Student: The target is a bacterial protein containing a HicB-like antitoxin domain. Its sequence is: MKNYAVVYEWAGSNYSAYVPDIPGCVACGDTLQETEELIKEAIELYLEVLKEDGKPIPKPSTKVGQVAVMI

The binder is an antibody Fv, with a heavy and a light chain, and it starts as: VH: QVQLVQSGAEVKKPGASVKVSCKGSGYDFSSYYLHWVRQAPGQRLEWIGEIIVRKGSAKYNQKFKGRVTLTVDISASTAYMELSSLRSEDTAVYYCARQAVIEGPNLDIWGQGTLVTVSS VL: DVVMTQSPLSLPVTPGEPASISCRSSQSVQLKNGDNGLNWYLQKPGQSPQLLIYGASNRASGVPDRFSGSGSGTDFTLKISRVEAEDVGVYYCMQKLHLPRTFGQGTKVEIK

Structure prediction before any mutation:
């Protein structure tokens, strides 16, 4: 089991997601929850294609955090 | 050979429904998404929706929500688009297209198109 | 809906000459990591569309290197370094980051 960091952006009328350690792996959804489901599917399909092609699996090397600040 | 083969042309009257089929071959059908796109005569391409074949779950362009249904039959390697309450404006060539696995909706394989004509 | 605007809408070219097509979006189609959700398709006469460029600048499999894409954010360009007779057809840009996914009006490239 590997954990890939995912970044979600509100694009004005939908969410878009990308995976820092997997260039080009993206998804869009109407809600955050839907987009979470879609990006998971995209990652799984991407990795399956790489395995079938005998290509190396990208190592998850990115961590995403949040920092509370007073402004 | 990876291909998508669609059902033949249809002539319908206003108010009827049409169901277009799209059969995939040469690849693992359930491992990809399928999209539906239409093109009215002389008009730009218009995205109708997409379906996650493995789950059978679909997302629709809001313009068509309520009139379009996307389904799949995995055992037959076939996807379907049903459009109801047809109007003359729905006259178009309807395409199915496979989403490449990598990099979002890159529609890498397209069906040959199905002409749907709606006339009274 | 995000509006995709192409120019020119008609592009007569002489074989062997370069061609350039512009696509502009009404909202940014660029993610914060710099990736652009912008594809180019070619629809040859009587055929289904075919993917040329994905992610603004990546050629799809089998696409000749005379095709190149560039741009970011809201402004994108497709270039054909030397137009060949087989390149005639209608070129469409498509954005893939906003829902619904939307296409440009098309640019008809033809031999003059």
């Amino acid at each position: 089991m590997k954990n890939y960091a995912v970044v979600y952006e509100w694009a004005g009328s939908n969410y878009s997601a990308y995976v820092p350690d997997i260039p080009g792996c993206v998804a869009c959804g109407d809600t955050l929850q839907e987009t979470e489901e879609l990006i998971k599917e995209a990652i799984e399909l991407y990795l399956e294609v790489l395995k079938e092609d005998g290509k190396p699996i990208p190592k998850p090397s990115t961590k995403v955090g949040q920092v509370a600040v007073m402004i | 050979q990876v291909q998508l083969v669609q059902s033949g042309a249809e002539v319908k009257k206003p108010g009827a429904s049409v169901k277009v089929s799209c059969k995939g071959s040469g690849y693992d059908f359930s491992s990809y998404y399928l999209h539906w796109v239409r093109q009215a005569p002389g008009q730009r391409l218009e995205w109708i929706g997409e379906i996650i074949v493995r789950k059978g779950s679909a997302k629709y362009n809001q313009k068509f929500k309520g009139r379009v249904t996307l389904t799949v039959d995995i055992s037959a390697s076939t996807a379907y688009m049903e459009l109801s309450s047809l109007r003359s404006e729905d006259t178009a060539v309807y395409y199915c297209a496979r989403q490449a696995v990598i990099e979002g909706p890159n529609l890498d394989i397209w069906g040959q198109g199905t002409l749907v004509t709606v006339s009274s | 809906d995000v509006v995709m605007t192409q120019s020119p809408l008609s592009l007569p070219v002489t074989p062997g000459e370069p061609a350039s097509i512009s696509c502009r979006s009404s909202q940014s189609v660029q993610l914060k990591n710099g990736d652009n959700g912008l594809n180019w398709y070619l629809q040859k006469p009587g055929q289904s569309p075919q993917l040329l460029i994905y992610g603004a600048s990546n050629r799809a499999s089998g696409v000749p290197d005379r095709f190149s894409g560039s741009g970011s954010g809201t402004d994108f360009t497709l270039k054909i370094s030397r137009v060949e007779a087989e390149d005639v057809g209608v070129y469409y840009c498509m954005q893939k980051l906003h829902l619904p996914r939307t296409f440009g009006q098309g640019t008809k490239v033809e031999i003059k």

Where on the target does it sit?

Tutor: The site has a helical part, mixing glutamates with hydrophobic side chains, and a neighbouring stretch of strands and loops. The heavy chain mainly faces the first and the light chain the second. Every structure and effect here is predicted, and none rests on a binding measurement. Numbering runs sequentially along each chain, following no antibody scheme, and each trial is compared with the baseline, the best design so far.

Student: The first trial is heavy Ile102→Glu/light Lys32→Ser. How does it fare?

Tutor: The pair is predicted to be harmless, with no real gain, so the start remains the baseline. In CDR-H3, glutamate rests against target Tyr46, as the isoleucine does. In CDR-L1, serine keeps the backbone hydrogen bond to target Glu9 and trades lysine's packing there for hydrogen bonds to target Glu9 and Tyr18. Light Leu31 also loses touch with target Glu9. The swaps could each be neutral, or their effects could cancel.

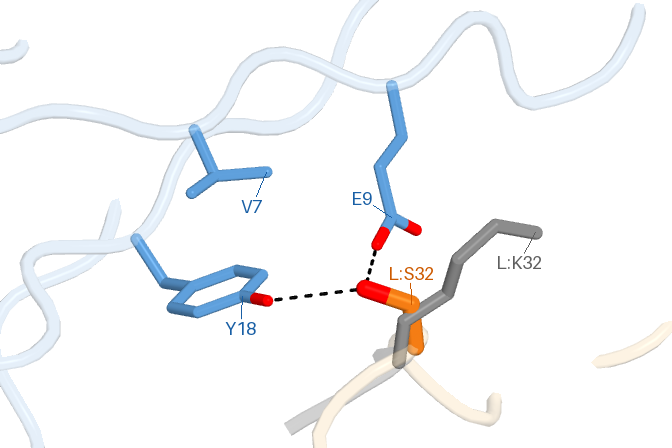
Light Lys32→Ser, with the old side chain in gray, the new one in orange, and target Val7, Glu9 and Tyr18 in blue. Only one of the repeated predictions is pictured each time, with dashes for its possible hydrogen bonds; some don't hold up in repeat predictions, and the text doesn't count them.

Student: What about heavy Ser31→Leu?

Tutor: That swap is predicted to boost binding, and it enters the baseline. The serine, in CDR-H1, only grazes target Leu45, whereas leucine lies against target Glu48 and Val49. A longer, nonpolar side chain probably helps by covering the valine and the carbon stem of the glutamate. Even a charged residue offers some surface to pack against.

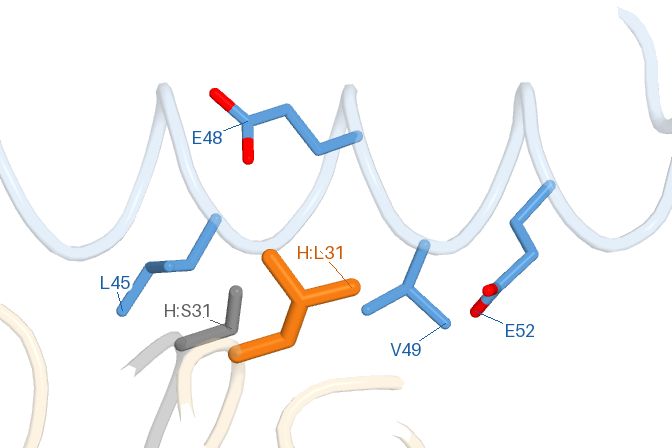
Heavy Ser31→Leu beside target Leu45, Glu48, Val49 and Glu52.

Student: And light Lys32→Ser by itself?

Tutor: It comes out level in the prediction and is not kept. Serine again replaces packing against target Glu9 with hydrogen bonds to target Glu9 and Tyr18, while a backbone hydrogen bond between heavy Gly104 and target Gly24 disappears. Both residues make the backbone bond to target Glu9, which may be why the side chain matters little.

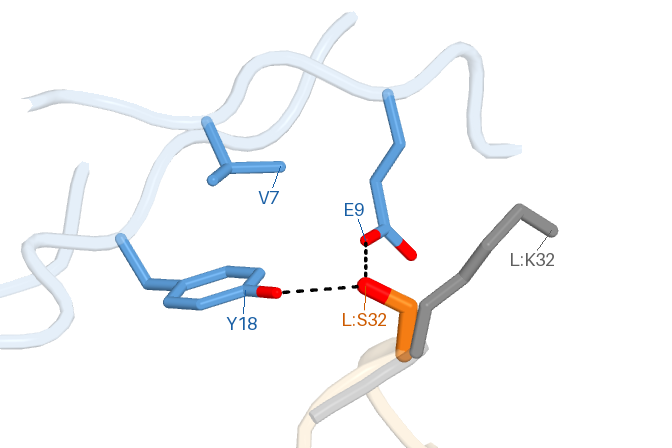
Light Lys32→Ser with target Val7, Glu9 and Tyr18.

Student: What does heavy Ser57→Tyr do?

Tutor: It comes out ahead in the prediction and is carried forward. Serine at this CDR-H2 position has no lasting contact with the target. Tyrosine is long enough to hydrogen-bond to target Glu34 and lean on target Leu38, and a ring tipped with a hydroxyl plausibly suits a spot where an acid adjoins a hydrophobic residue. The gain comes even though heavy Ile102 loses its packing against target Tyr46.

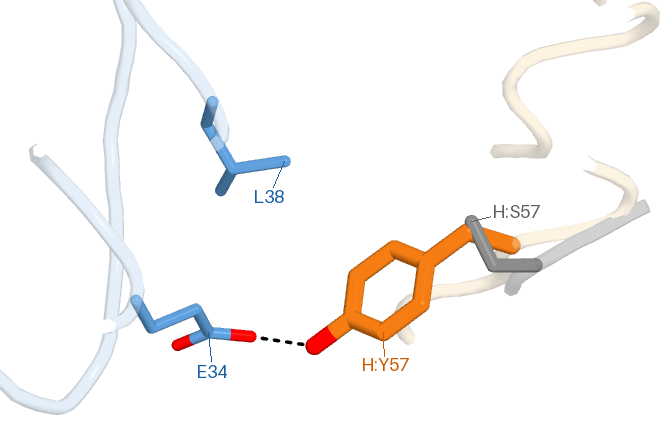
Heavy Ser57→Tyr with target Glu34 and Leu38.

Student: How does light Asn33→Val/light Leu99→Lys turn out?

Tutor: This pair is predicted to diminish binding, so it is dropped. In CDR-L1, valine sits against target Tyr18, as asparagine does. In CDR-L3, lysine retains the backbone hydrogen bond to target Asn14 and the contact with target Cys28, but lacks leucine's packing against target Asn14 and Gly29.

The neighbours shift too. Light Leu97 loses its backbone bond to target Ser16 and meets target Ala11, while light Leu31 moves from target Tyr18 to Ser16. A charge in leucine's snug place may unsettle these loops, but the valine could also be responsible.

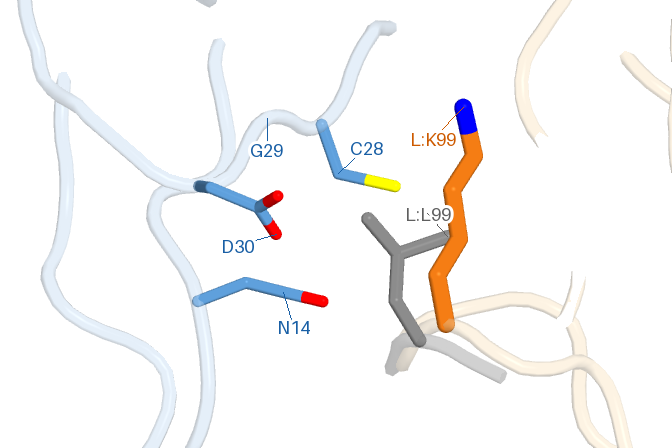
Light Leu99→Lys among target Asn14, Cys28, Gly29 and Asp30.

Student: What happens with heavy Tyr33→Arg/light Asp35→Asn?

Tutor: It comes out far behind in the prediction, and neither swap is kept. The CDR-H1 tyrosine rests on target Leu45, whereas arginine hydrogen-bonds to the backbone of target Leu38. Heavy Arg54 loses both its salt bridge to target Glu44 and its packing against target Leu45, and heavy Ile102 gives up target Leu50 while regaining Tyr46. In CDR-L1, aspartate just brushes target Gly24, and asparagine makes no stable contact.

One reading is that a positive charge fits poorly beside these leucines and disturbs heavy Arg54. With both swaps made together, though, the blame cannot be assigned.

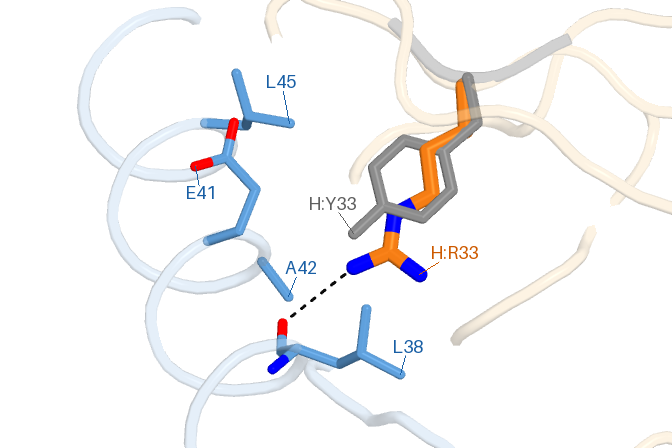
Heavy Tyr33→Arg with target Leu38, Glu41, Ala42 and Leu45.

Student: And heavy Tyr57→Phe?

Tutor: The swap is predicted to be harmful, so tyrosine stays. Phenylalanine lacks only the hydroxyl, yet it loses the packing against target Leu38 along with the hydrogen bond to target Glu34. Heavy Ile102 regains target Tyr46 without making up the difference. This suggests that the hydroxyl holds the ring in place, and that aromatic bulk alone is not enough.

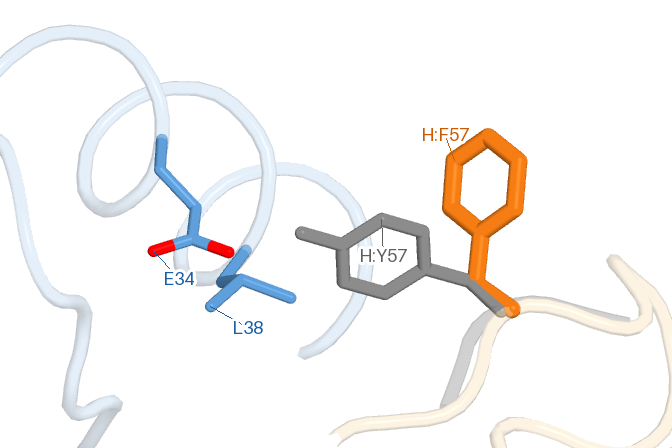
Heavy Tyr57→Phe with target Glu34 and Leu38.

Student: How does heavy Asp28→Thr compare?

Tutor: It is predicted to be helpful and joins the baseline. The CDR-H1 aspartate lies close to target Glu52, negative charge against negative charge. Threonine is neutral and hydrogen-bonds to that glutamate, so the likely benefit is a repulsion replaced by an attraction. Heavy Ile102 also returns to target Tyr46.

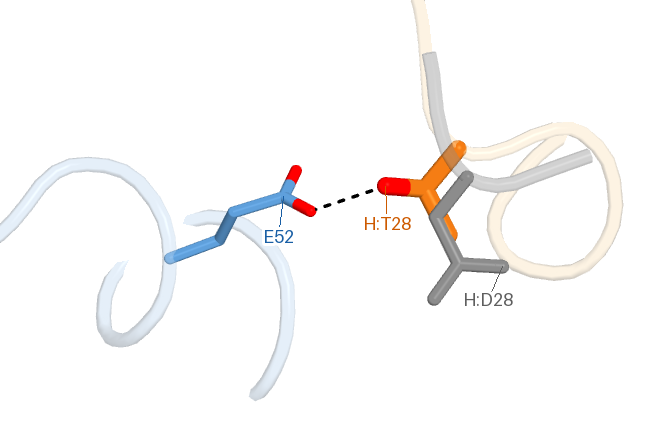
Heavy Asp28→Thr beside target Glu52.

Student: What does light Lys32→Ser do on this baseline?

Tutor: Predicted binding is essentially unchanged, and lysine remains. The backbone bond to target Glu9 persists, and serine once more exchanges packing for hydrogen bonds to target Glu9 and Tyr18. Extra hydrogen bonds need not pay, perhaps because the groups involved give up equally good ones with water.

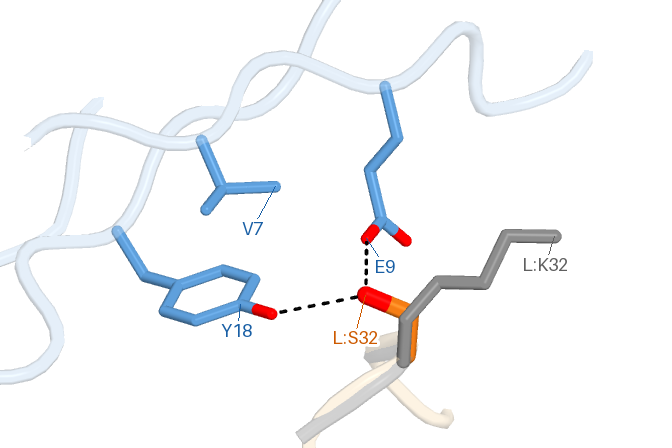
Light Lys32→Ser near target Val7, Glu9 and Tyr18.

Student: What about heavy Ser30→Val?

Tutor: The prediction puts it level with the baseline, which stands. Serine and valine alike only skim target Leu45 from this CDR-H1 position, and elsewhere light Leu31 slips off target Glu9. A more hydrophobic side chain presumably gains little when it has almost nothing to cover.

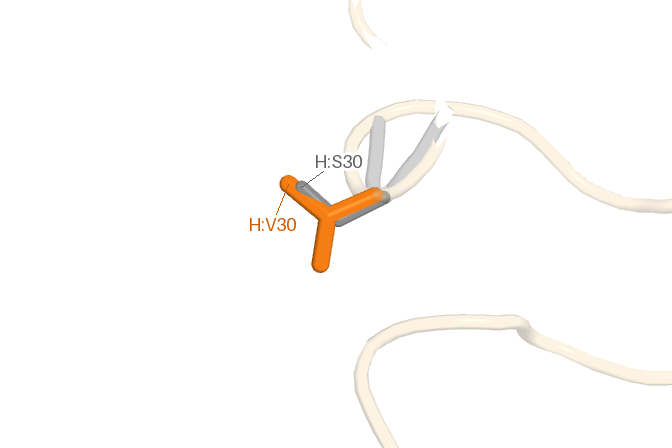
Heavy Ser30→Val, with no target residue near enough to be drawn.

Student: And heavy Pro105→Ile?

Tutor: It is predicted to be harmless but no improvement, so it is left out. Either residue in this CDR-H3 position sits against target Val26, and with isoleucine, heavy Gly104 gains a backbone hydrogen bond to target Gly24. Nonpolar contact seems sufficient here, with no special need for proline's rigid ring.

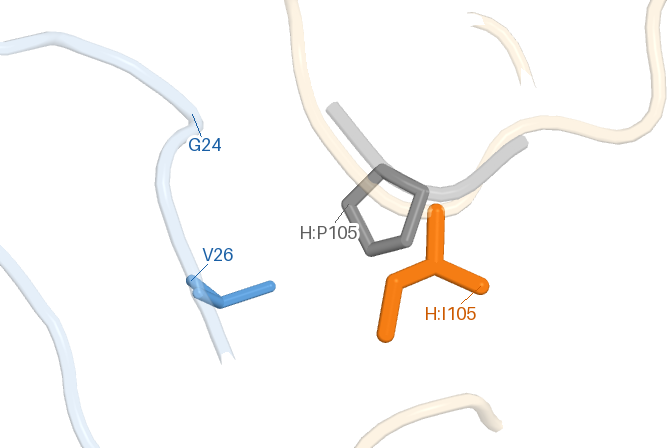
Heavy Pro105→Ile with target Gly24 and Val26.

Student: How does light Leu99→Ile fare?

Tutor: It comes out about even in the prediction, and leucine stays. Isoleucine keeps the backbone bond to target Asn14 but loses the packing against target Asn14, Cys28 and Gly29. Light His98 switches its hydrogen bond from the backbone of target Ala11 to target Ser13, and heavy Lys59 stops packing against target Glu34.

The contacts do not readily explain why this costs so little. It does suggest that lost packing at light position 99 cannot alone account for the setback with light Asn33→Val/light Leu99→Lys.

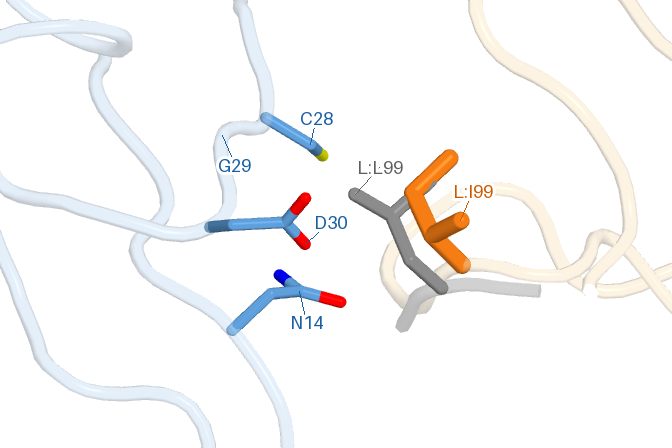
Light Leu99→Ile among target Asn14, Cys28, Gly29 and Asp30.

Student: What is the result for heavy Tyr33→Leu?

Tutor: Predicted binding hardly moves, and the baseline keeps tyrosine. Leucine makes only glancing contact with target Leu45, where tyrosine packs against it, so that packing appears dispensable. The large drop with heavy Tyr33→Arg/light Asp35→Asn therefore more likely reflects the arrival of arginine, the light chain swap, or both, than the missing ring.

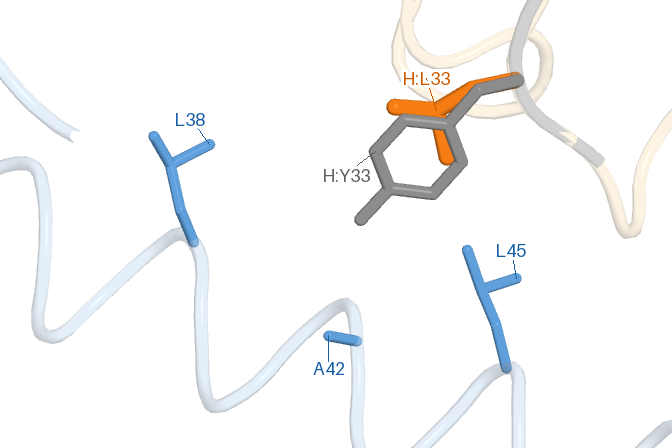
Heavy Tyr33→Leu with target Leu38, Ala42 and Leu45.

Student: And light Gly37→Leu/light Lys96→Met?

Tutor: Together they are predicted to boost binding, and both enter the baseline. In CDR-L1, glycine has no persistent contact, and leucine only just reaches target Val26. In CDR-L3, methionine brushes target Cys28 as lightly as lysine does. The clearer changes are nearby: light Leu31 now rests on target Val26, and light Arg101 on target Cys28.

The effect may be indirect, with added nonpolar bulk and the removal of a charge settling the loops against the target's strand. Neither swap can be credited separately.

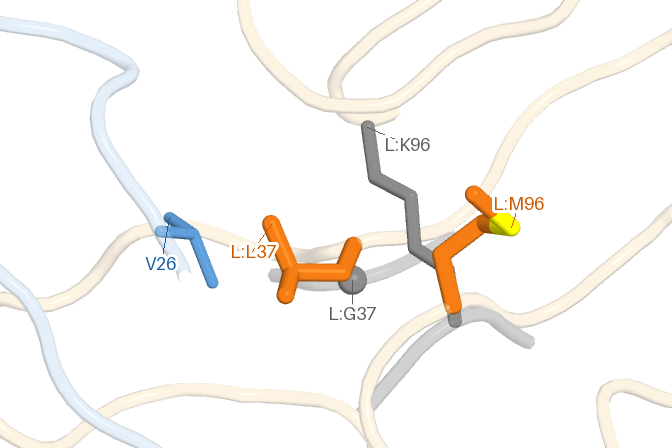
Light Gly37→Leu/light Lys96→Met with target Val26.

Student: What does heavy Ile102→Met do?

Tutor: It is predicted to be harmless, without a clear benefit, and is not adopted. Methionine covers target Tyr46, Val49 and Leu50 as isoleucine does, and adds a backbone hydrogen bond to target Tyr46. Meanwhile, heavy Lys55 loses its salt bridge with target Glu41, and heavy Val101 its contact with target Leu45. The gain and losses may offset each other.

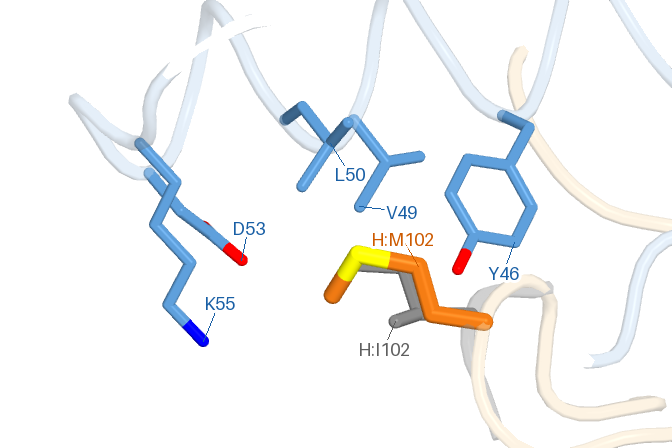
Heavy Ile102→Met with target Tyr46, Val49 and Leu50.

Student: Which design is best overall?

Tutor: The one carrying heavy Asp28→Thr/Ser31→Leu/Ser57→Tyr and light Gly37→Leu/Lys96→Met. It comes out far ahead of the start in the prediction, and its interface is modelled with confidence. Its sequence is: VH: QVQLVQSGAEVKKPGASVKVSCKGSGYTFSLYYLHWVRQAPGQRLEWIGEIIVRKGYAKYNQKFKGRVTLTVDISASTAYMELSSLRSEDTAVYYCARQAVIEGPNLDIWGQGTLVTVSS VL: DVVMTQSPLSLPVTPGEPASISCRSSQSVQLKNGDNLLNWYLQKPGQSPQLLIYGASNRASGVPDRFSGSGSGTDFTLKISRVEAEDVGVYYCMQMLHLPRTFGQGTKVEIK

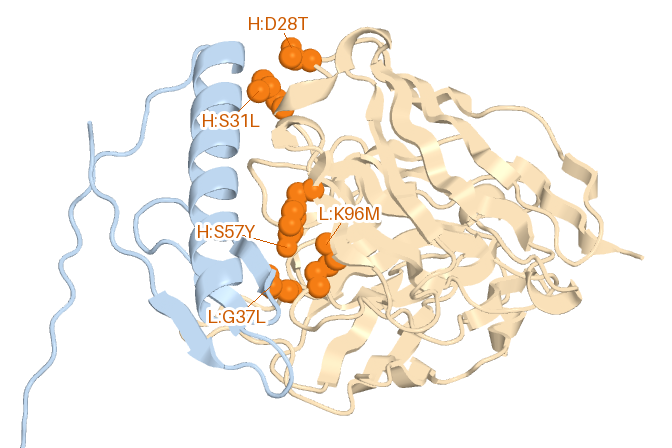
The whole final complex, with the target in pale blue, the binder in pale orange, and the side chains that differ from the start as orange spheres.

Student: So what does this target want from a binder?

Tutor: On the helical part, the predictions favor nonpolar cover for target Leu45, Tyr46, Val49 and Leu50, supplied by heavy Leu31, Tyr32, Tyr33, Val101 and Ile102. The surrounding acids are met by positive charges or hydrogen bond donors. Heavy Arg54 pairs with target Glu41, Glu44 and Glu48, heavy Lys55 with target Glu41, and heavy Lys59 with target Asp30 and Glu34, though no trial swaps these. The clearest preferences are for a neutral donor at heavy 28, a hydrophobic side chain with some reach at heavy 31, and tyrosine with its hydroxyl at heavy 57.

Along the strands and loops, light Lys32, Leu97 and Leu99 make backbone hydrogen bonds with target Glu9, Asn14 and Ser16. Near target Val26 and Cys28, the predictions favor the nonpolar pair of light Leu37 and Met96. Heavy 30, 33, 102 and 105 and light 32 and 99 each tolerate some change without gaining from it.

The predictions argue against an acid facing target Glu52 and against phenylalanine or serine at heavy 57. They also suggest caution with a positive charge at heavy 33 or light 99, although each appears only alongside a second swap.